Interviewer: The binder is a nanobody of 113 residues, and the target is a VOC domain-containing protein from the fungus Apiospora. What are the two sequences?

Designer: Both chains are numbered sequentially from their first residue, so the nanobody numbers follow no antibody scheme.

Target: MSSSSGNSSSSIAKVRSLDHLVLTVQNLQASVRFYESVLGMRHTTFSSGEGDSKTERHALVFGNQKINLHVKGREFEPKARRAQPGSADLCFLVDEDVEMVAARLRNQRADVEALEGGGVVDRTGARSKLRSVYVRDPDGNLVELSNEVGDSEMGGIKDVPGMEEVPVNPS

Starting binder: QVQLVESGGGLVQPGRSLRLSCAASGYTLSRKIGAWYRQAPGKQRELVASIGRVGSLYYADSVKGRFTISRDNGKNTVYLQMNSLKPEDTAVYYCNVGAGRYWGQGTQVTVSS

Interviewer: Where does the binder sit, and how is any of this known?

Designer: Everything here, structures and outcomes alike, is computed; nothing is measured. In the model, the binder covers a target loop at Asp95 to Asp97, the helix after it (Glu99, Met100, Arg104, Asn107), and a strand and loop from Asn147 to Ser152. Much of that surface is acidic.

On the binder's first loop, the Tyr27 side chain hydrogen-bonds to the backbone of target Gly150, Lys32 lies against Asp151, and Ile33 against Asp97 and Asn147. On the second, Arg53 pairs backbone to backbone with Asp95 and forms a salt bridge with Asp151, while Tyr58 covers Met100, as does framework Leu47. On the third, Gly98 pairs with the Gly150 backbone, Ala99 meets Asn147, and Arg101 rests on Val149 and Gly150. This is the first parent.

Interviewer: The first design is Arg53Tyr + Tyr58Lys, both in the second loop. What happens?

Designer: The predicted effect is negative, so the parent stays. Arg53 holds Asp95 and Asp151, and Tyr58 covers Met100; the model finds no reliable placement for their replacements. Tyrosine cannot supply arginine's positive charge beside Asp151, a likely cost, but the two mutations are not separated.

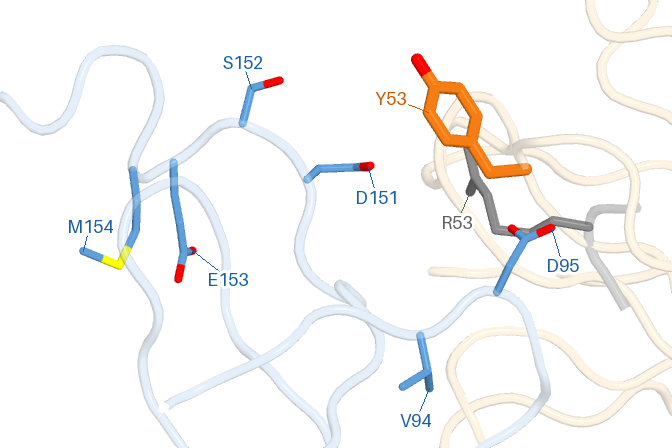
Close-up of Arg53Tyr, with the old side chain in gray, the new one in orange, and target residues including Asp95 and Asp151 in blue. Here and below, any dashes link polar atoms that lie close in one sampled model; the description keeps to bonds found in a majority of the models.

Interviewer: Next is Tyr27His, in the first loop.

Designer: The modelled interface deteriorates badly, and the parent is kept. Tyr27 gives a side-chain hydrogen bond to the Gly150 backbone. Histidine is also aromatic and polar, yet no dependable pose emerges. It is smaller and lacks the tyrosine hydroxyl, which may be why it is a poor substitute.

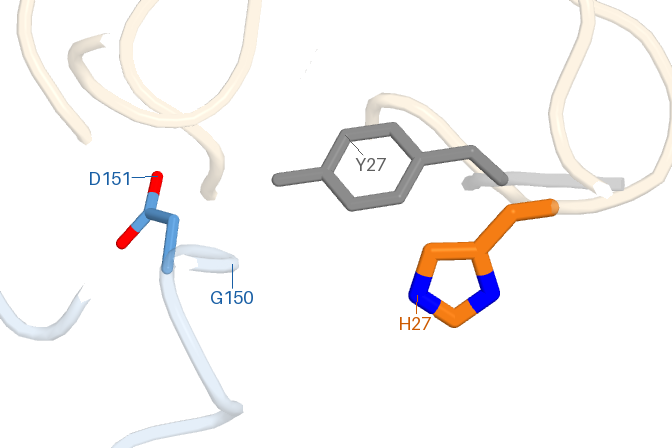
Close-up of Tyr27His, the variant laid onto the parent's pose, near target Gly150 and Asp151.

Interviewer: Then a triple design: Lys32Arg in the first loop, with Ala99Ser + Arg101Glu in the third.

Designer: It is expected to reduce affinity strongly, and none of it is carried forward. In the parent, Lys32 lies on Asp151, Ala99 on Asn147, and Arg101 on Val149 and Gly150. The variant's contacts cannot be read with confidence. Arg101Glu puts a negative charge near an already acidic surface, a plausible liability, though the blame cannot be divided among the three.

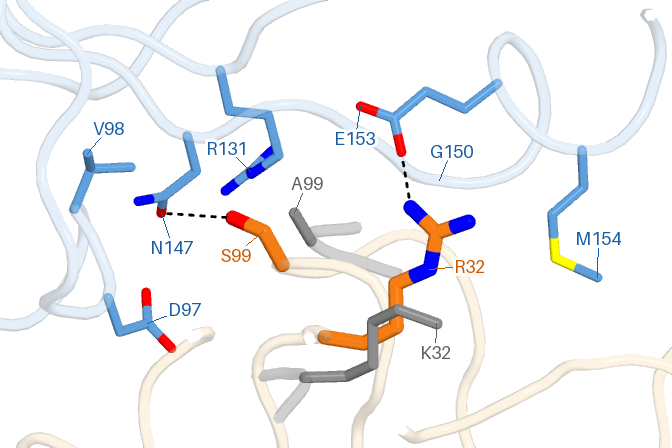
Close-up of Ala99Ser and Lys32Arg, with target residues including Asn147, Gly150 and Glu153.

Interviewer: Back to position 27, now with Tyr27Lys.

Designer: The predicted effect is negative, and the parent is unchanged. The tyrosine's bond to the Gly150 backbone is again what is at stake, and the new lysine has no trustworthy position. Lysine is long, polar and positively charged, but it has no aromatic ring; polarity and charge alone do not seem to be enough here.

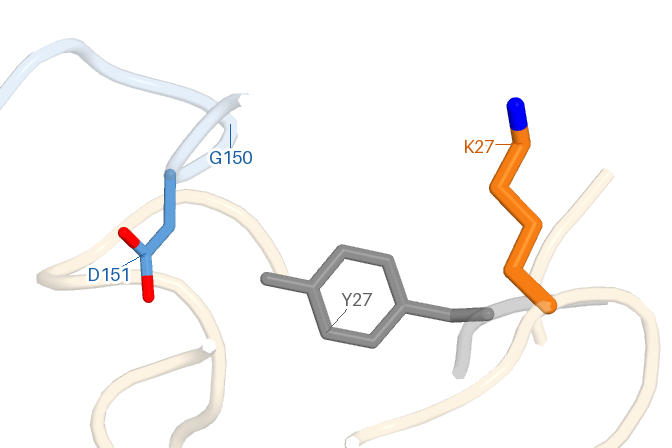
Close-up of Tyr27Lys, the variant laid onto the parent's pose, near target Gly150 and Asp151.

Interviewer: What about Arg53Trp + Tyr58Ile + Gly98Lys, which spans the second and third loops?

Designer: The modelled interface deteriorates sharply, so the parent remains. Three contacts are disturbed together: Arg53 with Asp95 and Asp151, Tyr58 with Met100, and the backbone pairing of Gly98 with Gly150. No convincing pose replaces them. Tryptophan, like tyrosine before it, lacks arginine's full positive charge, but the combination hides each mutation's share.

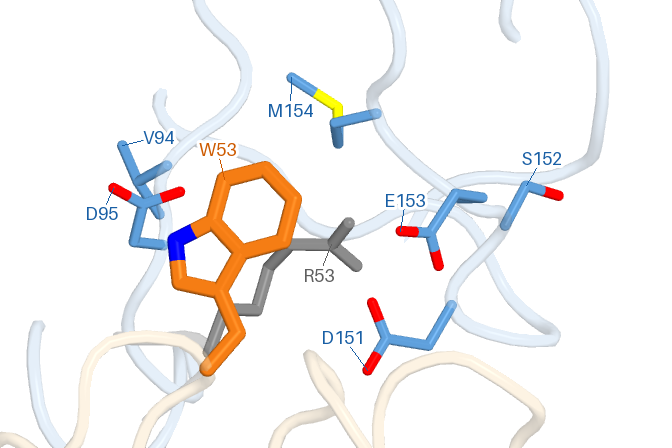
Close-up of Arg53Trp, the variant laid onto the parent's pose, near target residues including Asp95 and Asp151.

Interviewer: The next design is Ser56Thr + Tyr58Asn + Gly100Trp.

Designer: The predicted effect is positive, and all three mutations pass into a new parent. Thr56, like the serine before it, only grazes Glu96. Asn58 still lies against Met100. The clearest change is at 100, where glycine hardly reached Arg131 and tryptophan now covers both Glu99 and Arg131. Lys32 also gains contact with Glu153. The large aromatic surface of Trp100 is a likely contributor, but no variant isolates it.

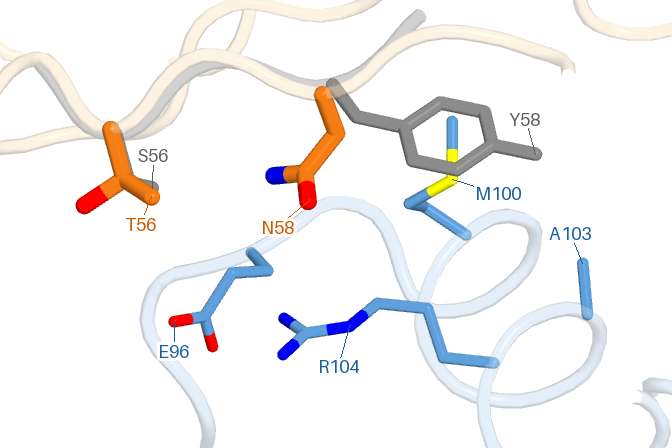
Close-up of Tyr58Asn and Ser56Thr, with target Glu96, Met100, Ala103 and Arg104.

Interviewer: On that parent, Ala99Ser + Trp100Arg alters two neighbours in the third loop.

Designer: This is expected to reduce affinity strongly, so both are dropped. Ala99 touches Asn147, and Trp100 spans Glu99 and Arg131; neither new side chain is placed reliably. An arginine at 100 would bring a positive charge towards target Arg131, which may count against it. Ala99Ser could share the cost.

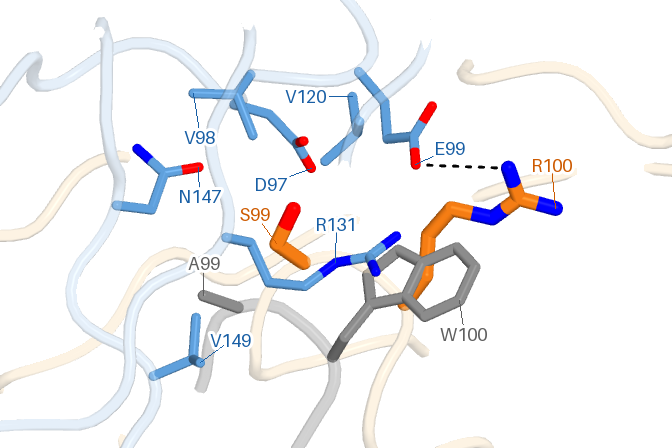
Close-up of Ala99Ser and Trp100Arg, with target residues including Glu99, Arg131 and Asn147.

Interviewer: Now a single mutation in the second loop, Val54Ser.

Designer: The predicted effect is strongly negative, and Val54 stays. In the parent, its backbone hydrogen-bonds to Asp95 and its side chain lies against the same residue. The serine variant gives no pose worth interpreting. Serine is smaller and less greasy, so lost packing is possible, but the contacts do not settle the matter.

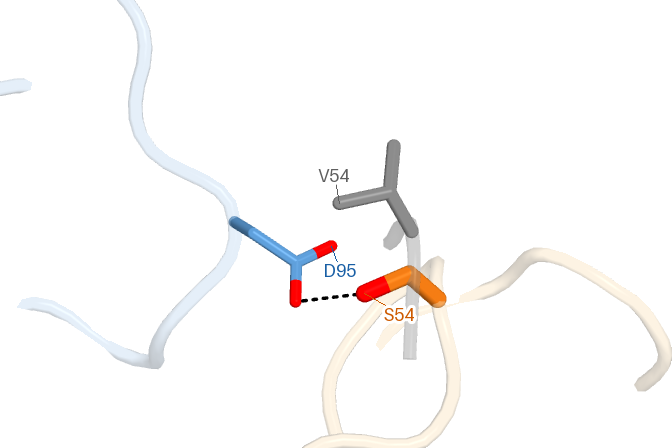
Close-up of Val54Ser beside target Asp95.

Interviewer: Ser30Arg is in the first loop. Does that residue touch the target at all?

Designer: The modelled interface improves, and Ser30Arg joins the parent, although neither serine nor arginine makes a lasting contact with the target. Elsewhere, Thr56 now lies against Glu96, while the Val54 backbone loses its hydrogen bond to Asp95. That is a mixed exchange, and it does not explain the gain.

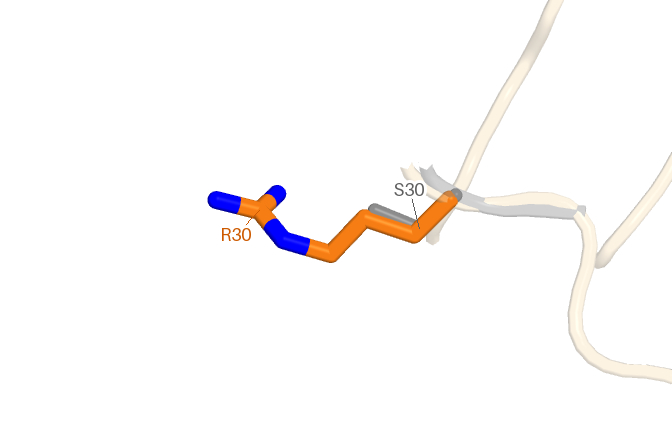
Close-up of Ser30Arg, the old binder laid onto the new pose, with no target residue close enough to be drawn.

Interviewer: Another residue without a steady contact is Gly26, at the start of the first loop. The mutation is Gly26Asp.

Designer: It fares far worse than the parent and goes no further. Glycine has no side chain, whereas aspartate brings both bulk and negative charge, either of which might be unwelcome. The model offers no firm pose for Asp26, so the contacts leave the cause open.

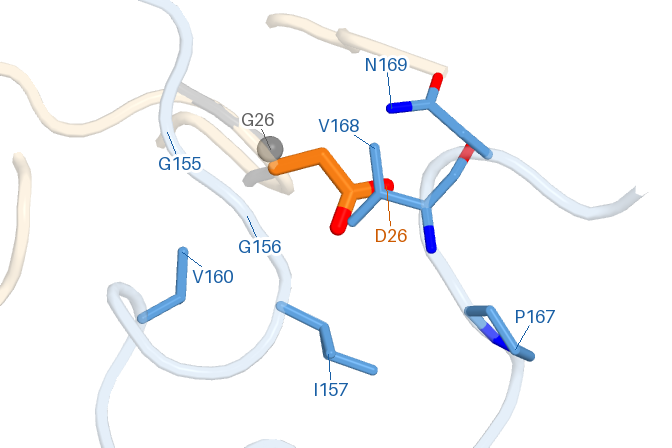
Close-up of Gly26Asp, the variant laid onto the parent's pose, near target residues including Gly155, Ile157 and Val168.

Interviewer: Arg101Met tests the third loop on its own.

Designer: The modelled interface deteriorates greatly, and Arg101 is retained. Methionine still rests on Val149 and Gly150, as arginine does, but the binder shifts and Thr56 loses its contact with Glu96. Since the direct packing survives, the missing positive charge is a reasonable suspect on this acidic surface.

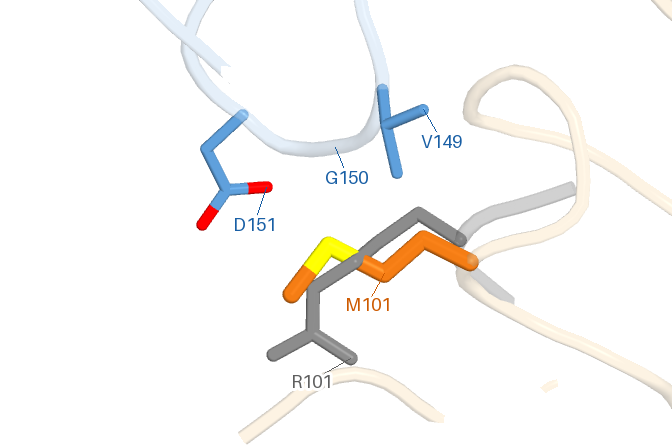
Close-up of Arg101Met, the old binder laid onto the new pose, with target Val149, Gly150 and Asp151.

Interviewer: Val54Ser returns, this time as Val54Ser + Tyr59Asp.

Designer: The pair is expected to enhance affinity, and both mutations enter the parent. Valine only packs against Asp95; Ser54 hydrogen-bonds to it through both backbone and side chain. Arg53 adds a backbone hydrogen bond to Asp95, and the unchanged Asp61 gains one to Asn107. Thr56 loses its packing on Glu96. Residue 59 merely brushes Met100 before and after. Serine's polarity plausibly suits Asp95, yet Val54Ser scored badly alone, in a parent without Ser30Arg, so its benefit appears to depend on its companions.

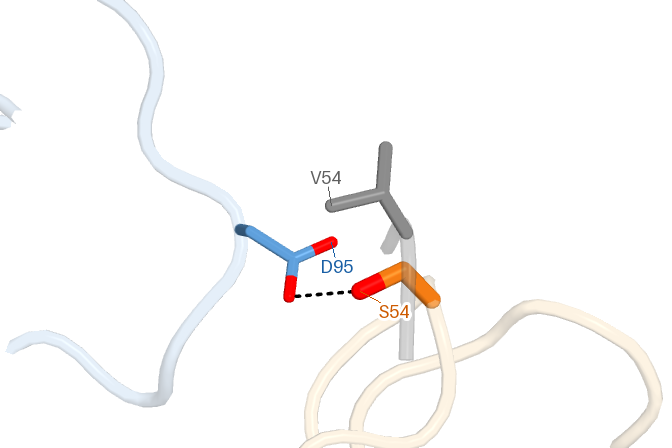
Close-up of Val54Ser beside target Asp95.

Interviewer: Arg53Asp + Ala99Gly comes next.

Designer: The predicted effect is strongly negative, and the parent holds. Asp53 keeps one backbone hydrogen bond to Asp95 but loses the backbone pairing and the salt bridge to Asp151. Gly99 skims Arg131 and Val149 instead of lying on Asn147. The binder moves: Arg31 forms a salt bridge with Glu148 but crowds the like-charged Arg127, while Lys32 leaves Asp151, Leu47 leaves Glu99, and Ser54 gives up a hydrogen bond to Asp95. Placing aspartate among target aspartates probably invites repulsion, though Ala99Gly may also contribute.

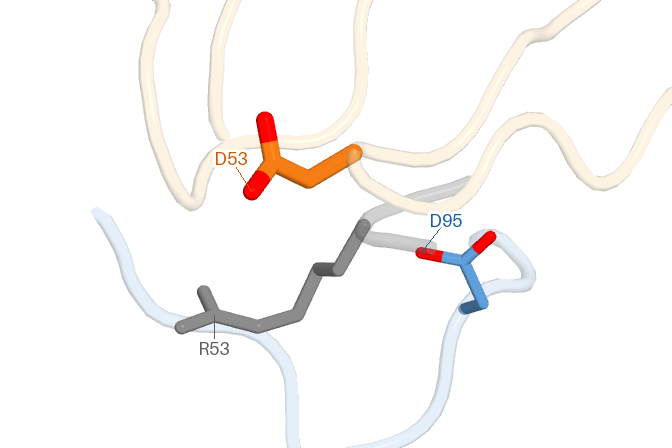
Close-up of Arg53Asp, the old binder laid onto the new pose, beside target Asp95.

Interviewer: And Tyr27Val + Ser50Ala + Asn58Phe?

Designer: This design is far worse by prediction, and nothing is kept. Tyr27 bonds to the Gly150 backbone, Ser50 just reaches Asp97 and Met100, and Asn58 covers Met100 while hydrogen-bonding to Arg104. The replacements have no reliable pose. All three are nonpolar side chains taking the place of polar ones, which could cost hydrogen bonds, but their effects cannot be separated.

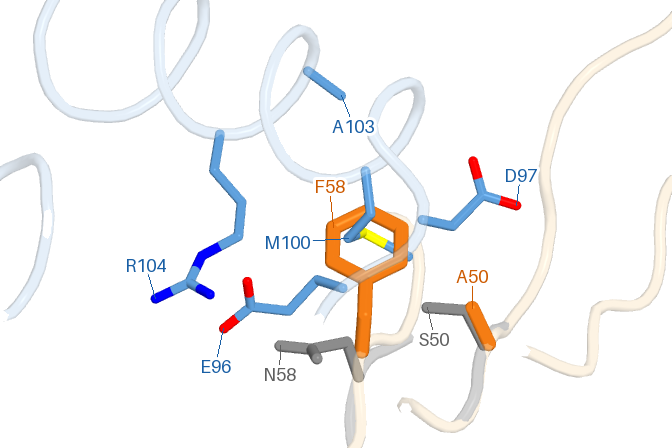
Close-up of Asn58Phe and Ser50Ala, the variant laid onto the parent's pose, near target residues including Asp97, Met100 and Arg104.

Interviewer: Position 27 again, with Tyr27Pro.

Designer: It is expected to reduce affinity strongly, so Tyr27 stays. Proline makes no steady contact, and the bond to the Gly150 backbone goes. The binder shifts: Ile33 gains Asn147 but leaves Glu96, and Arg53 loses its salt bridge with Asp151. Proline has neither the ring nor the hydroxyl of tyrosine, which fits the loss.

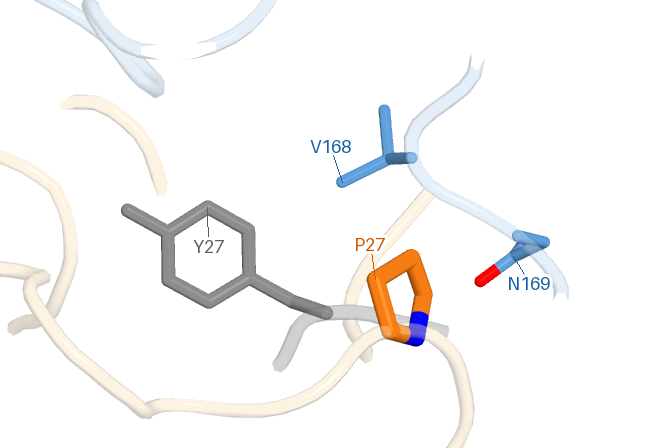
Close-up of Tyr27Pro, the old binder laid onto the new pose, near target Val168 and Asn169.

Interviewer: Arg53Tyr was first seen with a partner. What does it do alone, on the current parent?

Designer: The modelled interface suffers heavily, and Arg53 is kept. In this parent, it has backbone hydrogen bonds with Asp95 and a salt bridge with Asp151. Tyrosine has no dependable pose. With no partner to share the blame, this design supports the inference that position 53 needs arginine's positive charge.

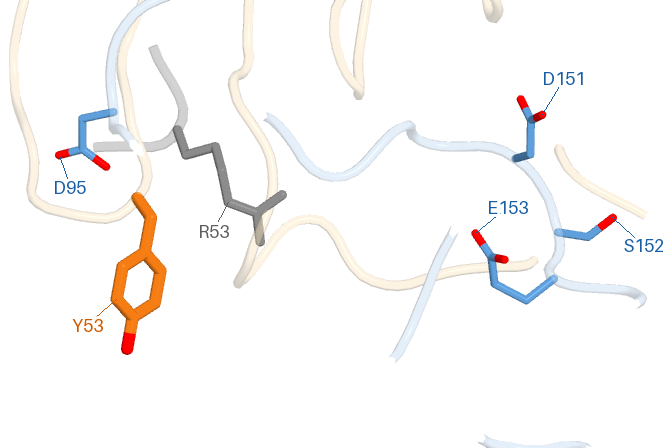
Close-up of Arg53Tyr, with target Asp95, Asp151, Ser152 and Glu153.

Interviewer: Which design stands as the overall best, and how does it differ from the start?

Designer: It is the parent carrying Ser30Arg, Val54Ser, Ser56Thr, Tyr58Asn, Tyr59Asp and Gly100Trp. Its predicted improvement over the start is large, and its modelled interface is confident. Whether it really binds is unknown.

Final binder: QVQLVESGGGLVQPGRSLRLSCAASGYTLRRKIGAWYRQAPGKQRELVASIGRSGTLNDADSVKGRFTISRDNGKNTVYLQMNSLKPEDTAVYYCNVGAWRYWGQGTQVTVSS

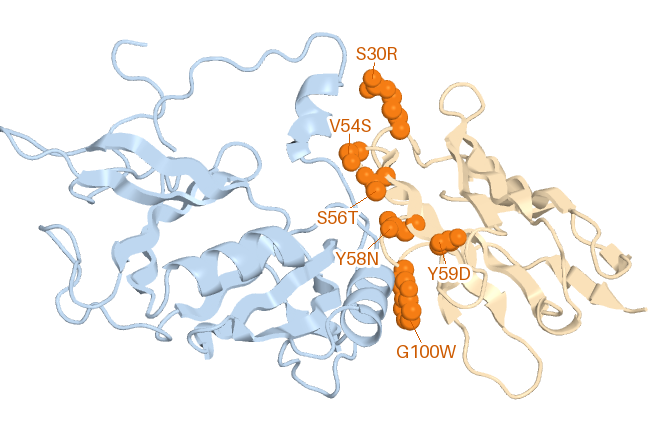
The whole final complex, with the target in pale blue, the binder in pale orange, and the side chains that differ from the start as orange spheres.

Interviewer: So what does this target want from a binder?

Designer: The predictions favor positive charge facing the acidic loops. Arg53, between Asp95 and Asp151, is the clearest case: tyrosine fails there alone, and tryptophan and aspartate fail in combinations. Arg101 also looks important, since methionine keeps its packing but not its standing.

They favor tyrosine at 27, bonded to the Gly150 backbone. Histidine, lysine and proline each fail there alone, and valine fails in company.

At 100, a broad aromatic side chain over Glu99 and Arg131 looks favorable, with the caution that tryptophan arrives alongside two other mutations. At 58, asparagine suits Met100 and Arg104 in the best design, while lysine, isoleucine and phenylalanine appear only in losing combinations. Small Ala99 is best left alone for now, as serine and glycine there also lose only in company.

Serine at 54 can bond to Asp95, but its value seems to depend on context. Ser30Arg helps without a contact to explain it, and Gly26Asp hurts just as obscurely. What the predictions advise against is removing the positive charge at 53 or 101, replacing Tyr27, or adding a negative charge without a clear partner.